Side-chain swaps in a nanobody against an SCP2 domain-containing protein

The target was an SCP2 domain-containing protein from Actinomycetes: MAKFGTVEVYEEMGKVLNDDDEWINKRGTKISYSMVFDYGEPVDKAFYTRFESGRVTDVHELDSRGEIEADFVIAGSADVWRGVLTNTIDPTVALTRGQLKVKGKMATLLKNMNAFKYVIEKMSQIPLD

The starting nanobody, numbered sequentially rather than by an antibody scheme, was: QVQLVESGGGLVQAGGSLRLSCAASGIIFSSNTMAWYRQDPGKQRALVARISRFDFIKYDDSVKGRFTISRDNAKNTVHLQMNSLKPEDTAVYYCNAKLSRTGENYWGQGTQVTVSS

In silico complex, binder last:
Amino acid sequence: MAKFGTVEVYEEMGKVLNDDDEWINKRGTKISYSMVFDYGEPVDKAFYTRFESGRVTDVHELDSRGEIEADFVIAGSADVWRGVLTNTIDPTVALTRGQLKVKGKMATLLKNMNAFKYVIEKMSQIPLD
Amino acid sequence: QVQLVESGGGLVQAGGSLRLSCAASGIIFSSNTMAWYRQDPGKQRALVARISRFDFIKYDDSVKGRFTISRDNAKNTVHLQMNSLKPEDTAVYYCNAKLSRTGENYWGQGTQVTVSS
Repeated sequence: MAKFGTVEVYEEMGKVLNDDDEWINKRGTKISYSMVFDYGEPVDKAFYTRFESGRVTDVHELDSRGEIEADFVIAGSADVWRGVLTNTIDPTVALTRGQLKVKGKMATLLKNMNAFKYVIEKMSQIPLD
Repeated sequence: QVQLVESGGGLVQAGGSLRLSCAASGIIFSSNTMAWYRQDPGKQRALVARISRFDFIKYDDSVKGRFTISRDNAKNTVHLQMNSLKPEDTAVYYCNAKLSRTGENYWGQGTQVTVSS
């Protein structure tokens, strides 16, 4: 159970993925990046995650949304993030239409999109309250 | 009412060890992010170590390999084992809890660590 718009979502993500043999041993083995998920109003918070060969090793809420150092910063409105996390908005479409904005190497993000869609599918199975 | 109480600070010779402890009431540590911060006179508090829900751990680079953060869920405590202490580790150390569900921060009163050469 995780509350939308809080770091709980990403803490649960880390637990689910680190316990997922398909992710750890196959689908996630080449994912070694830091990623920040930046939520607009009314959430106005950003969440830091670090993947090391698929294993989630760091998850925390950022103290401020100013200058952020990470391989990727993905920003969107709270409604867009809710749609992505509930599988009602395709993340690739959200990126193409500018509903999600990315700081980072877009080519690297797109190359790994199947892996990230797997992550989103697993996150969509986390009960939200 | 949330209260955080630090203990284990004191005076120690360089090369020595201390174990800081933080006990909480009104909050469950295993459900939240716990951290140790330090403060030097005239400066903002700086992160030393953080342990989040499900034990995701981050250390400041200056303490990696020397300090270990851990959580004792049965006692609702968090600890900082400080080994190979240096004079530059001298500071007031604060326990911090950040609620995962709200983002609210709680702070202890601080415990002095003094490392003599």

All structures and binding effects described here were predicted by computation, and none was measured.

The first design combined R50L and K98R. Binder Arg50 had been salt-bridged to target Asp58 and hydrogen-bonded to His60, while binder Lys98 had paired with target Glu61 and Asp63. Relative to the starting template, the predicted outcome was a large loss. No reliable pose emerged, possibly because leucine could not replace arginine's polar contacts.

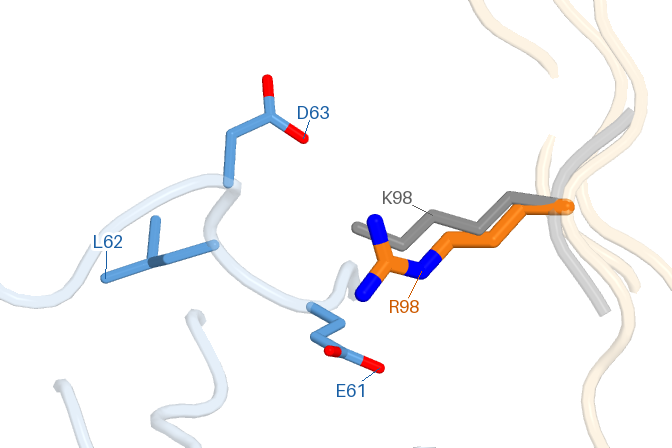
K98R overlaid on the template's pose, with the old side chain gray, the new one orange and target Glu61, Leu62 and Asp63 blue. Throughout, dashed lines are the polar contacts of just the one model drawn; the text goes by what most predictions agree on, which may be fewer bonds.

R50F and K98G replaced the same salt-bridging residues. Calculations indicated that the pair strongly disfavored complex formation. The binder could not be placed reliably, plausibly because it had lost positive charges facing acidic target residues.

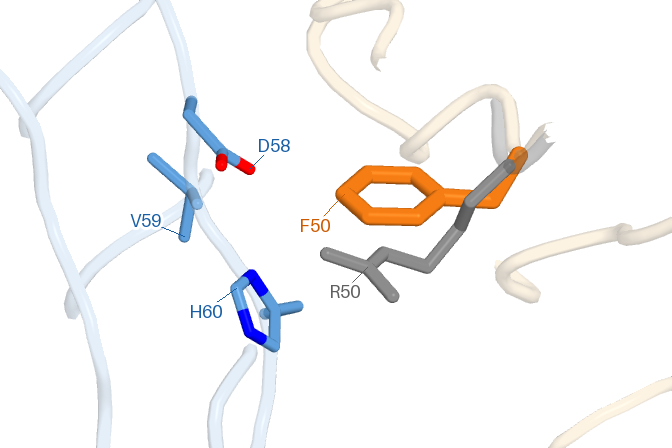
R50F overlaid on the template's pose beside target Asp58, Val59 and His60.

F54L and S100T changed Phe54 in CDR2, which had rested against target Glu11, Glu12 and Lys15, and Ser100 in CDR3, which had hydrogen-bonded to target Glu11. This design was predicted to outperform the template and replaced it. Leu54 kept the same neighbors, while Thr100 packed against target Val7 and Glu8 and hydrogen-bonded to the latter; binder Arg53 stopped packing against Glu11. Threonine's extra methyl group may have improved the fit to this helix, although neither swap was tested alone.

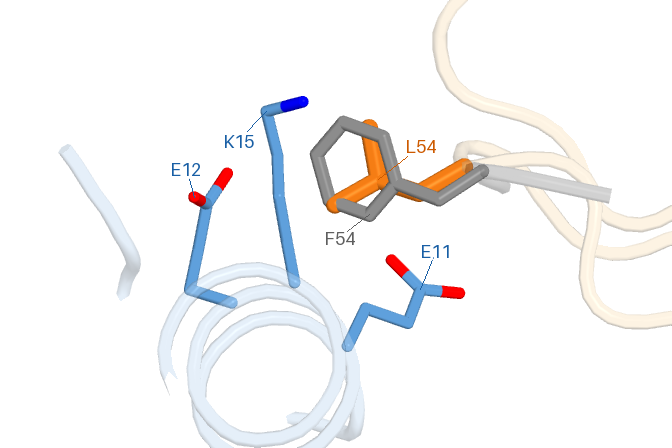
F54L beside target Glu11, Glu12 and Lys15.

T33I and R53L replaced Thr33, which had grazed target Glu11, and Arg53, which had contacted target Glu8 and salt-bridged to Glu11 and Glu12. The swaps were expected to weaken binding greatly. No dependable pose resulted, perhaps because hydrophobic side chains suited this acidic patch poorly.

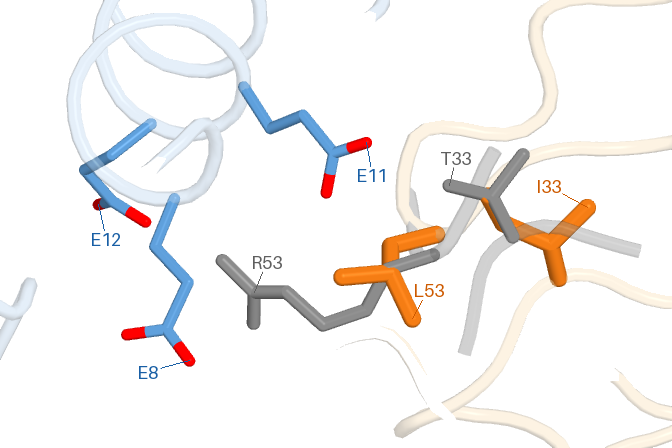
R53L and T33I near target Glu8, Glu11 and Glu12.

L54P and R101Y altered Leu54, on the target helix, and Arg101, which had lain against target Lys3 and formed salt bridges with Glu8 and Asp129. The computed result was a large loss against the template. The pose was uncertain; tyrosine lacked the charge for those bridges, and proline may have distorted CDR2.

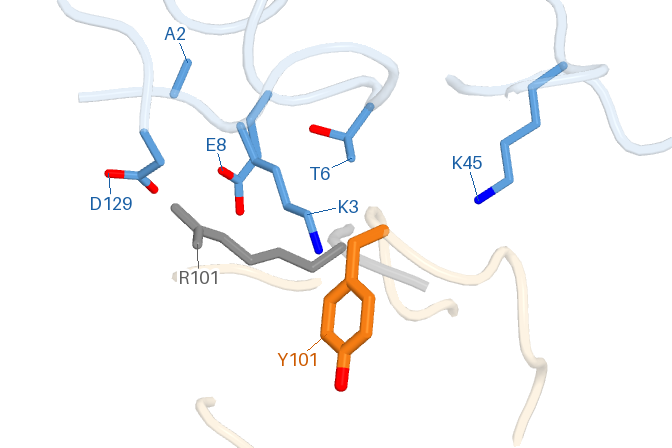
R101Y overlaid on the template's pose near target Lys3, Glu8 and Asp129.

R101Y was next paired with F56L, where Phe56 had covered target Glu11, Gly14, Val56 and Val59. Modelling indicated that this strongly disfavored association. No convincing complex formed, and the smaller leucine may have underfilled that patch, compounding the lost charge.

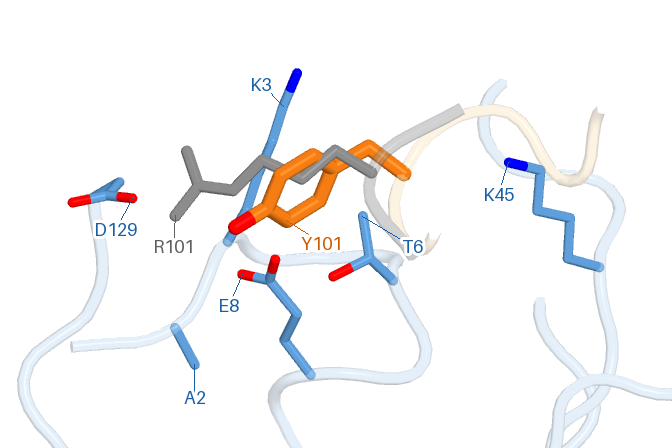
R101Y overlaid on the template's pose, with target Lys3, Glu8, Lys45 and Asp129.

L54F restored phenylalanine beside target Glu11, Glu12 and Lys15, while N105S changed a residue with no lasting target contact. The design was predicted to underperform the template by a wide margin. Phe54 touched the same residues as leucine and Ser105 remained unengaged, so the contacts did not explain the result.

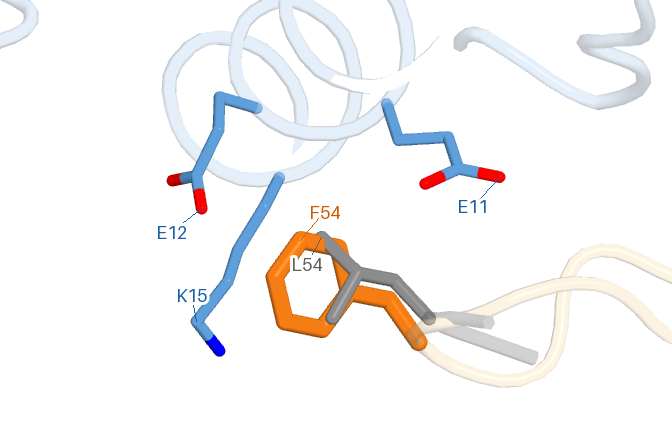
L54F beside target Glu11, Glu12 and Lys15.

R101H and T102E replaced the salt-bridging Arg101 and its neighbor Thr102, whose backbone had hydrogen-bonded to target Lys45. Binding was expected to be much weaker. No trustworthy pose was found; a mostly neutral histidine and an added glutamate probably matched target Glu8 and Asp129 poorly.

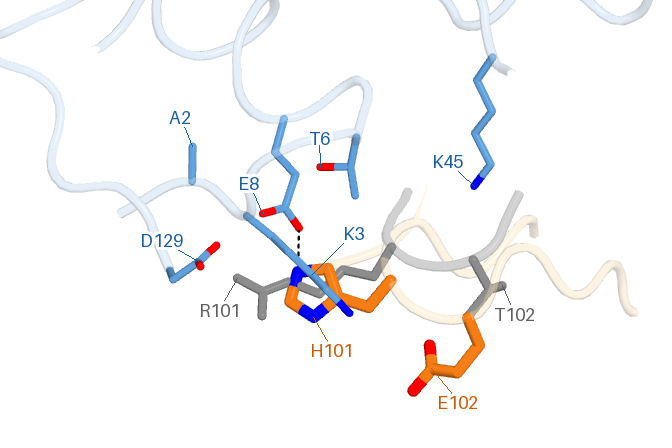
R101H and T102E near target Glu8, Lys45 and Asp129.

K98R and G103E changed Lys98, which had contacted target Glu61 and paired with Asp63, and Gly103, which had brushed target Lys45 and Glu61. Against the template, the predicted outcome was a loss. Glu103 formed a salt bridge with Lys45, but Arg98 scarcely reached Glu61 and binder Thr102 lost its backbone hydrogen bond. Binder Thr100 traded its packing against target Val7 and its bond to Glu8 for contact with Thr6. Replacing the flexible glycine may have reshaped CDR3.

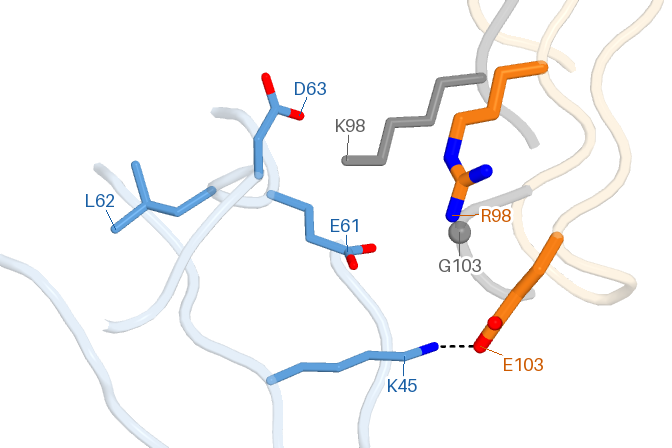
K98R and G103E near target Lys45, Glu61 and Asp63.

L54V and R101W again altered the helix contact at Leu54 and the salt bridges of Arg101. Calculations indicated that the complex was strongly disfavored. Its pose was unresolved, as with every Arg101 replacement, suggesting that a ring could not substitute for the positive charge.

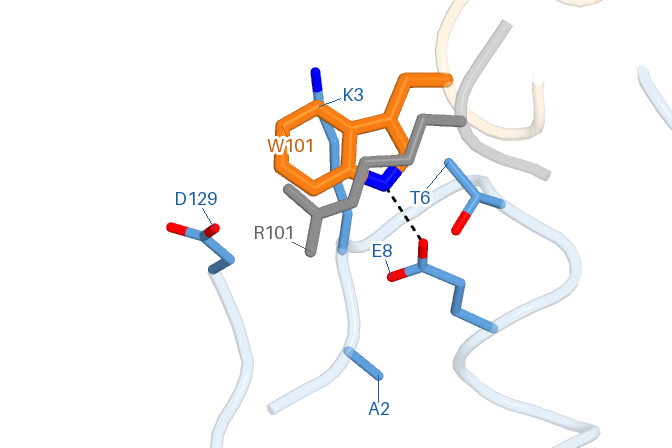
R101W near target Lys3, Glu8 and Asp129.

L54R and G103T replaced Leu54, against target Glu11, Glu12 and Lys15, and the lightly engaged Gly103. This design was predicted to fall short of the template. Arg54 paired with target Glu12 but left Lys15, and binder Arg53 gained a salt bridge to Glu8 and packing against Glu11. However, binder Lys98 stopped packing against target Glu61, and binder Thr102 lost its bond to Lys45. Disturbance of CDR3 may have outweighed the new charge pairs.

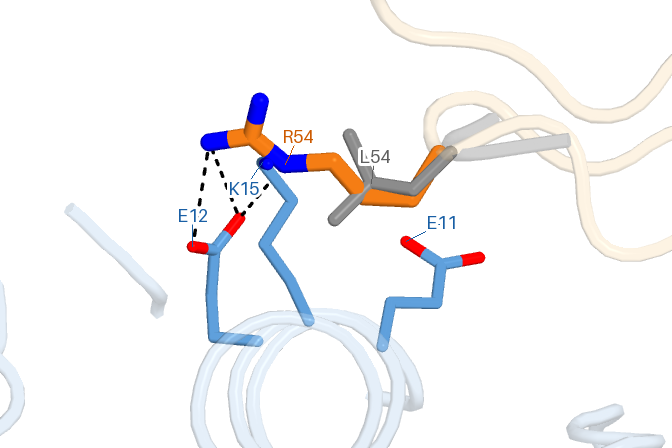
L54R beside target Glu11, Glu12 and Lys15.

S31K and K98R changed Ser31, which had no stable target contact, and Lys98, beside target Glu61 and Asp63. The swaps were expected to strengthen binding, and the design became the template. Arg98 formed salt bridges with both acids and hydrogen-bonded to the Glu61 backbone, while Lys31 stayed unengaged. Arginine's broad guanidinium group probably suited this site, in which case the earlier K98R losses reflected the accompanying swaps, although Lys31 may also have contributed here.

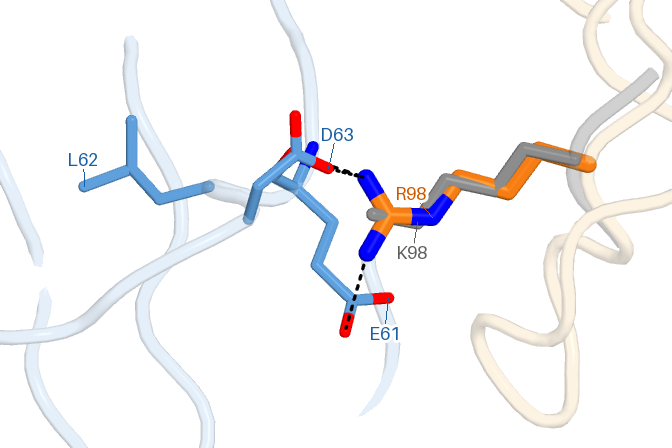
K98R beside target Glu61, Leu62 and Asp63.

I28T and K58H replaced Ile28, which lacked a persistent target contact, and binder Lys58, which had leaned on target Asp58. The predicted outcome was essentially neutral, and the template was retained. Thr28 found no partner, while His58 kept the packing and added a hydrogen bond to Asp58, perhaps offsetting the lost charge.

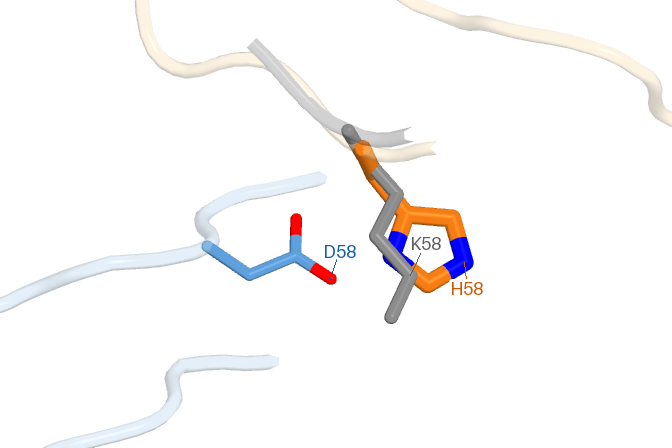
K58H beside target Asp58.

R53T and F56N replaced Arg53, paired with target Glu11 and Glu12, and Phe56, seated against target Gly14, Val56 and Val59. Modelling indicated that complex formation was far less favorable. No reliable pose remained, probably because CDR2 gave up both charge pairing and hydrophobic packing.

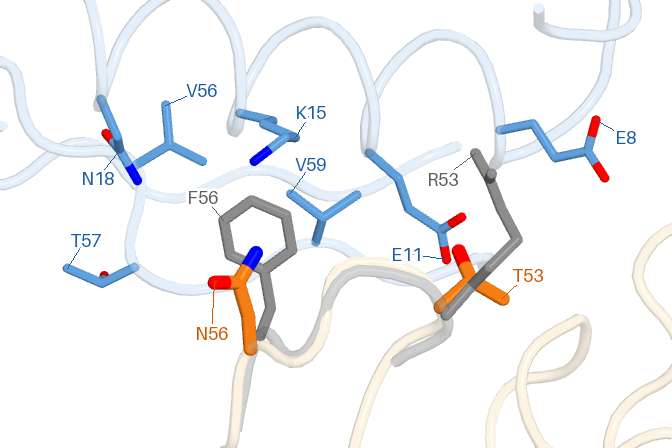
F56N and R53T overlaid on the template's pose near target Glu8, Glu11, Val56 and Val59.

I28T and N32T changed CDR1 residues that had made no sustained contact with the target. The design was predicted to outperform the template, and both swaps were kept. Neither threonine engaged the target steadily, leaving the gain unexplained by contacts.

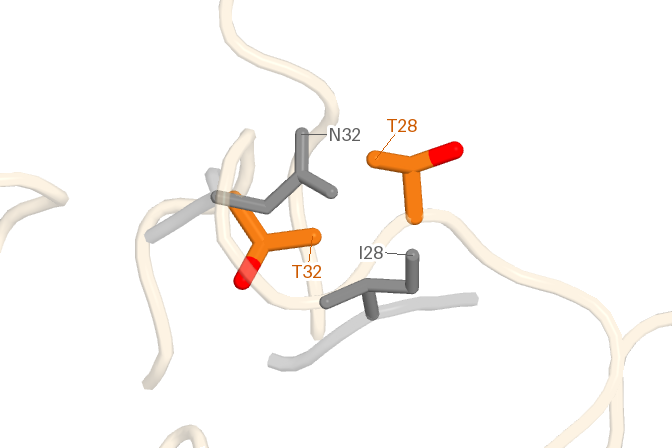
I28T and N32T, with no target residue near enough to be drawn.

The best design carried I28T, S31K, N32T, F54L, K98R and S100T, had a confidently modelled interface and was predicted to bind far better than the starting nanobody: QVQLVESGGGLVQAGGSLRLSCAASGITFSKTTMAWYRQDPGKQRALVARISRLDFIKYDDSVKGRFTISRDNAKNTVHLQMNSLKPEDTAVYYCNARLTRTGENYWGQGTQVTVSS

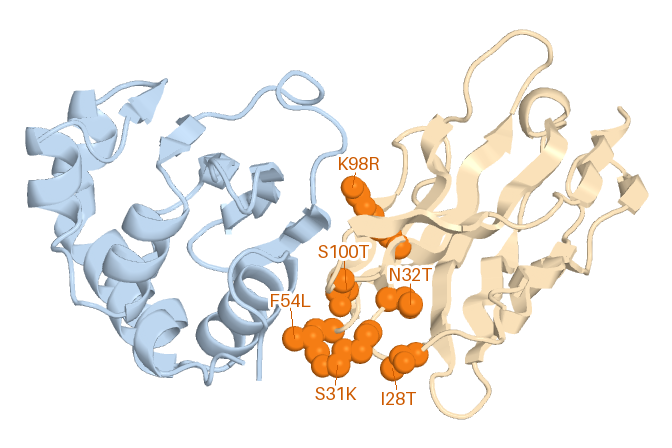
The final complex, with the target pale blue, the binder pale orange and side chains differing from the start as orange spheres.

Overall, the predictions favored a binder that met this acidic target with arginines: Arg50 at target Asp58 and His60, Arg53 at Glu11 and Glu12, Arg98 at Glu61 and Asp63, and Arg101 at Glu8 and Asp129. They also favored an aromatic Phe56 against target Val56 and Val59, with an aliphatic Leu54 and a small, hydrogen-bonding Thr100 on the target helix. They argued against neutral replacements for Arg50, Arg53 or Arg101, a smaller side chain at binder position 56, and replacing Gly103, which coincided with loss of the Thr102 backbone bond to target Lys45. Because all swaps were made in pairs, these preferences for individual positions remained inferences.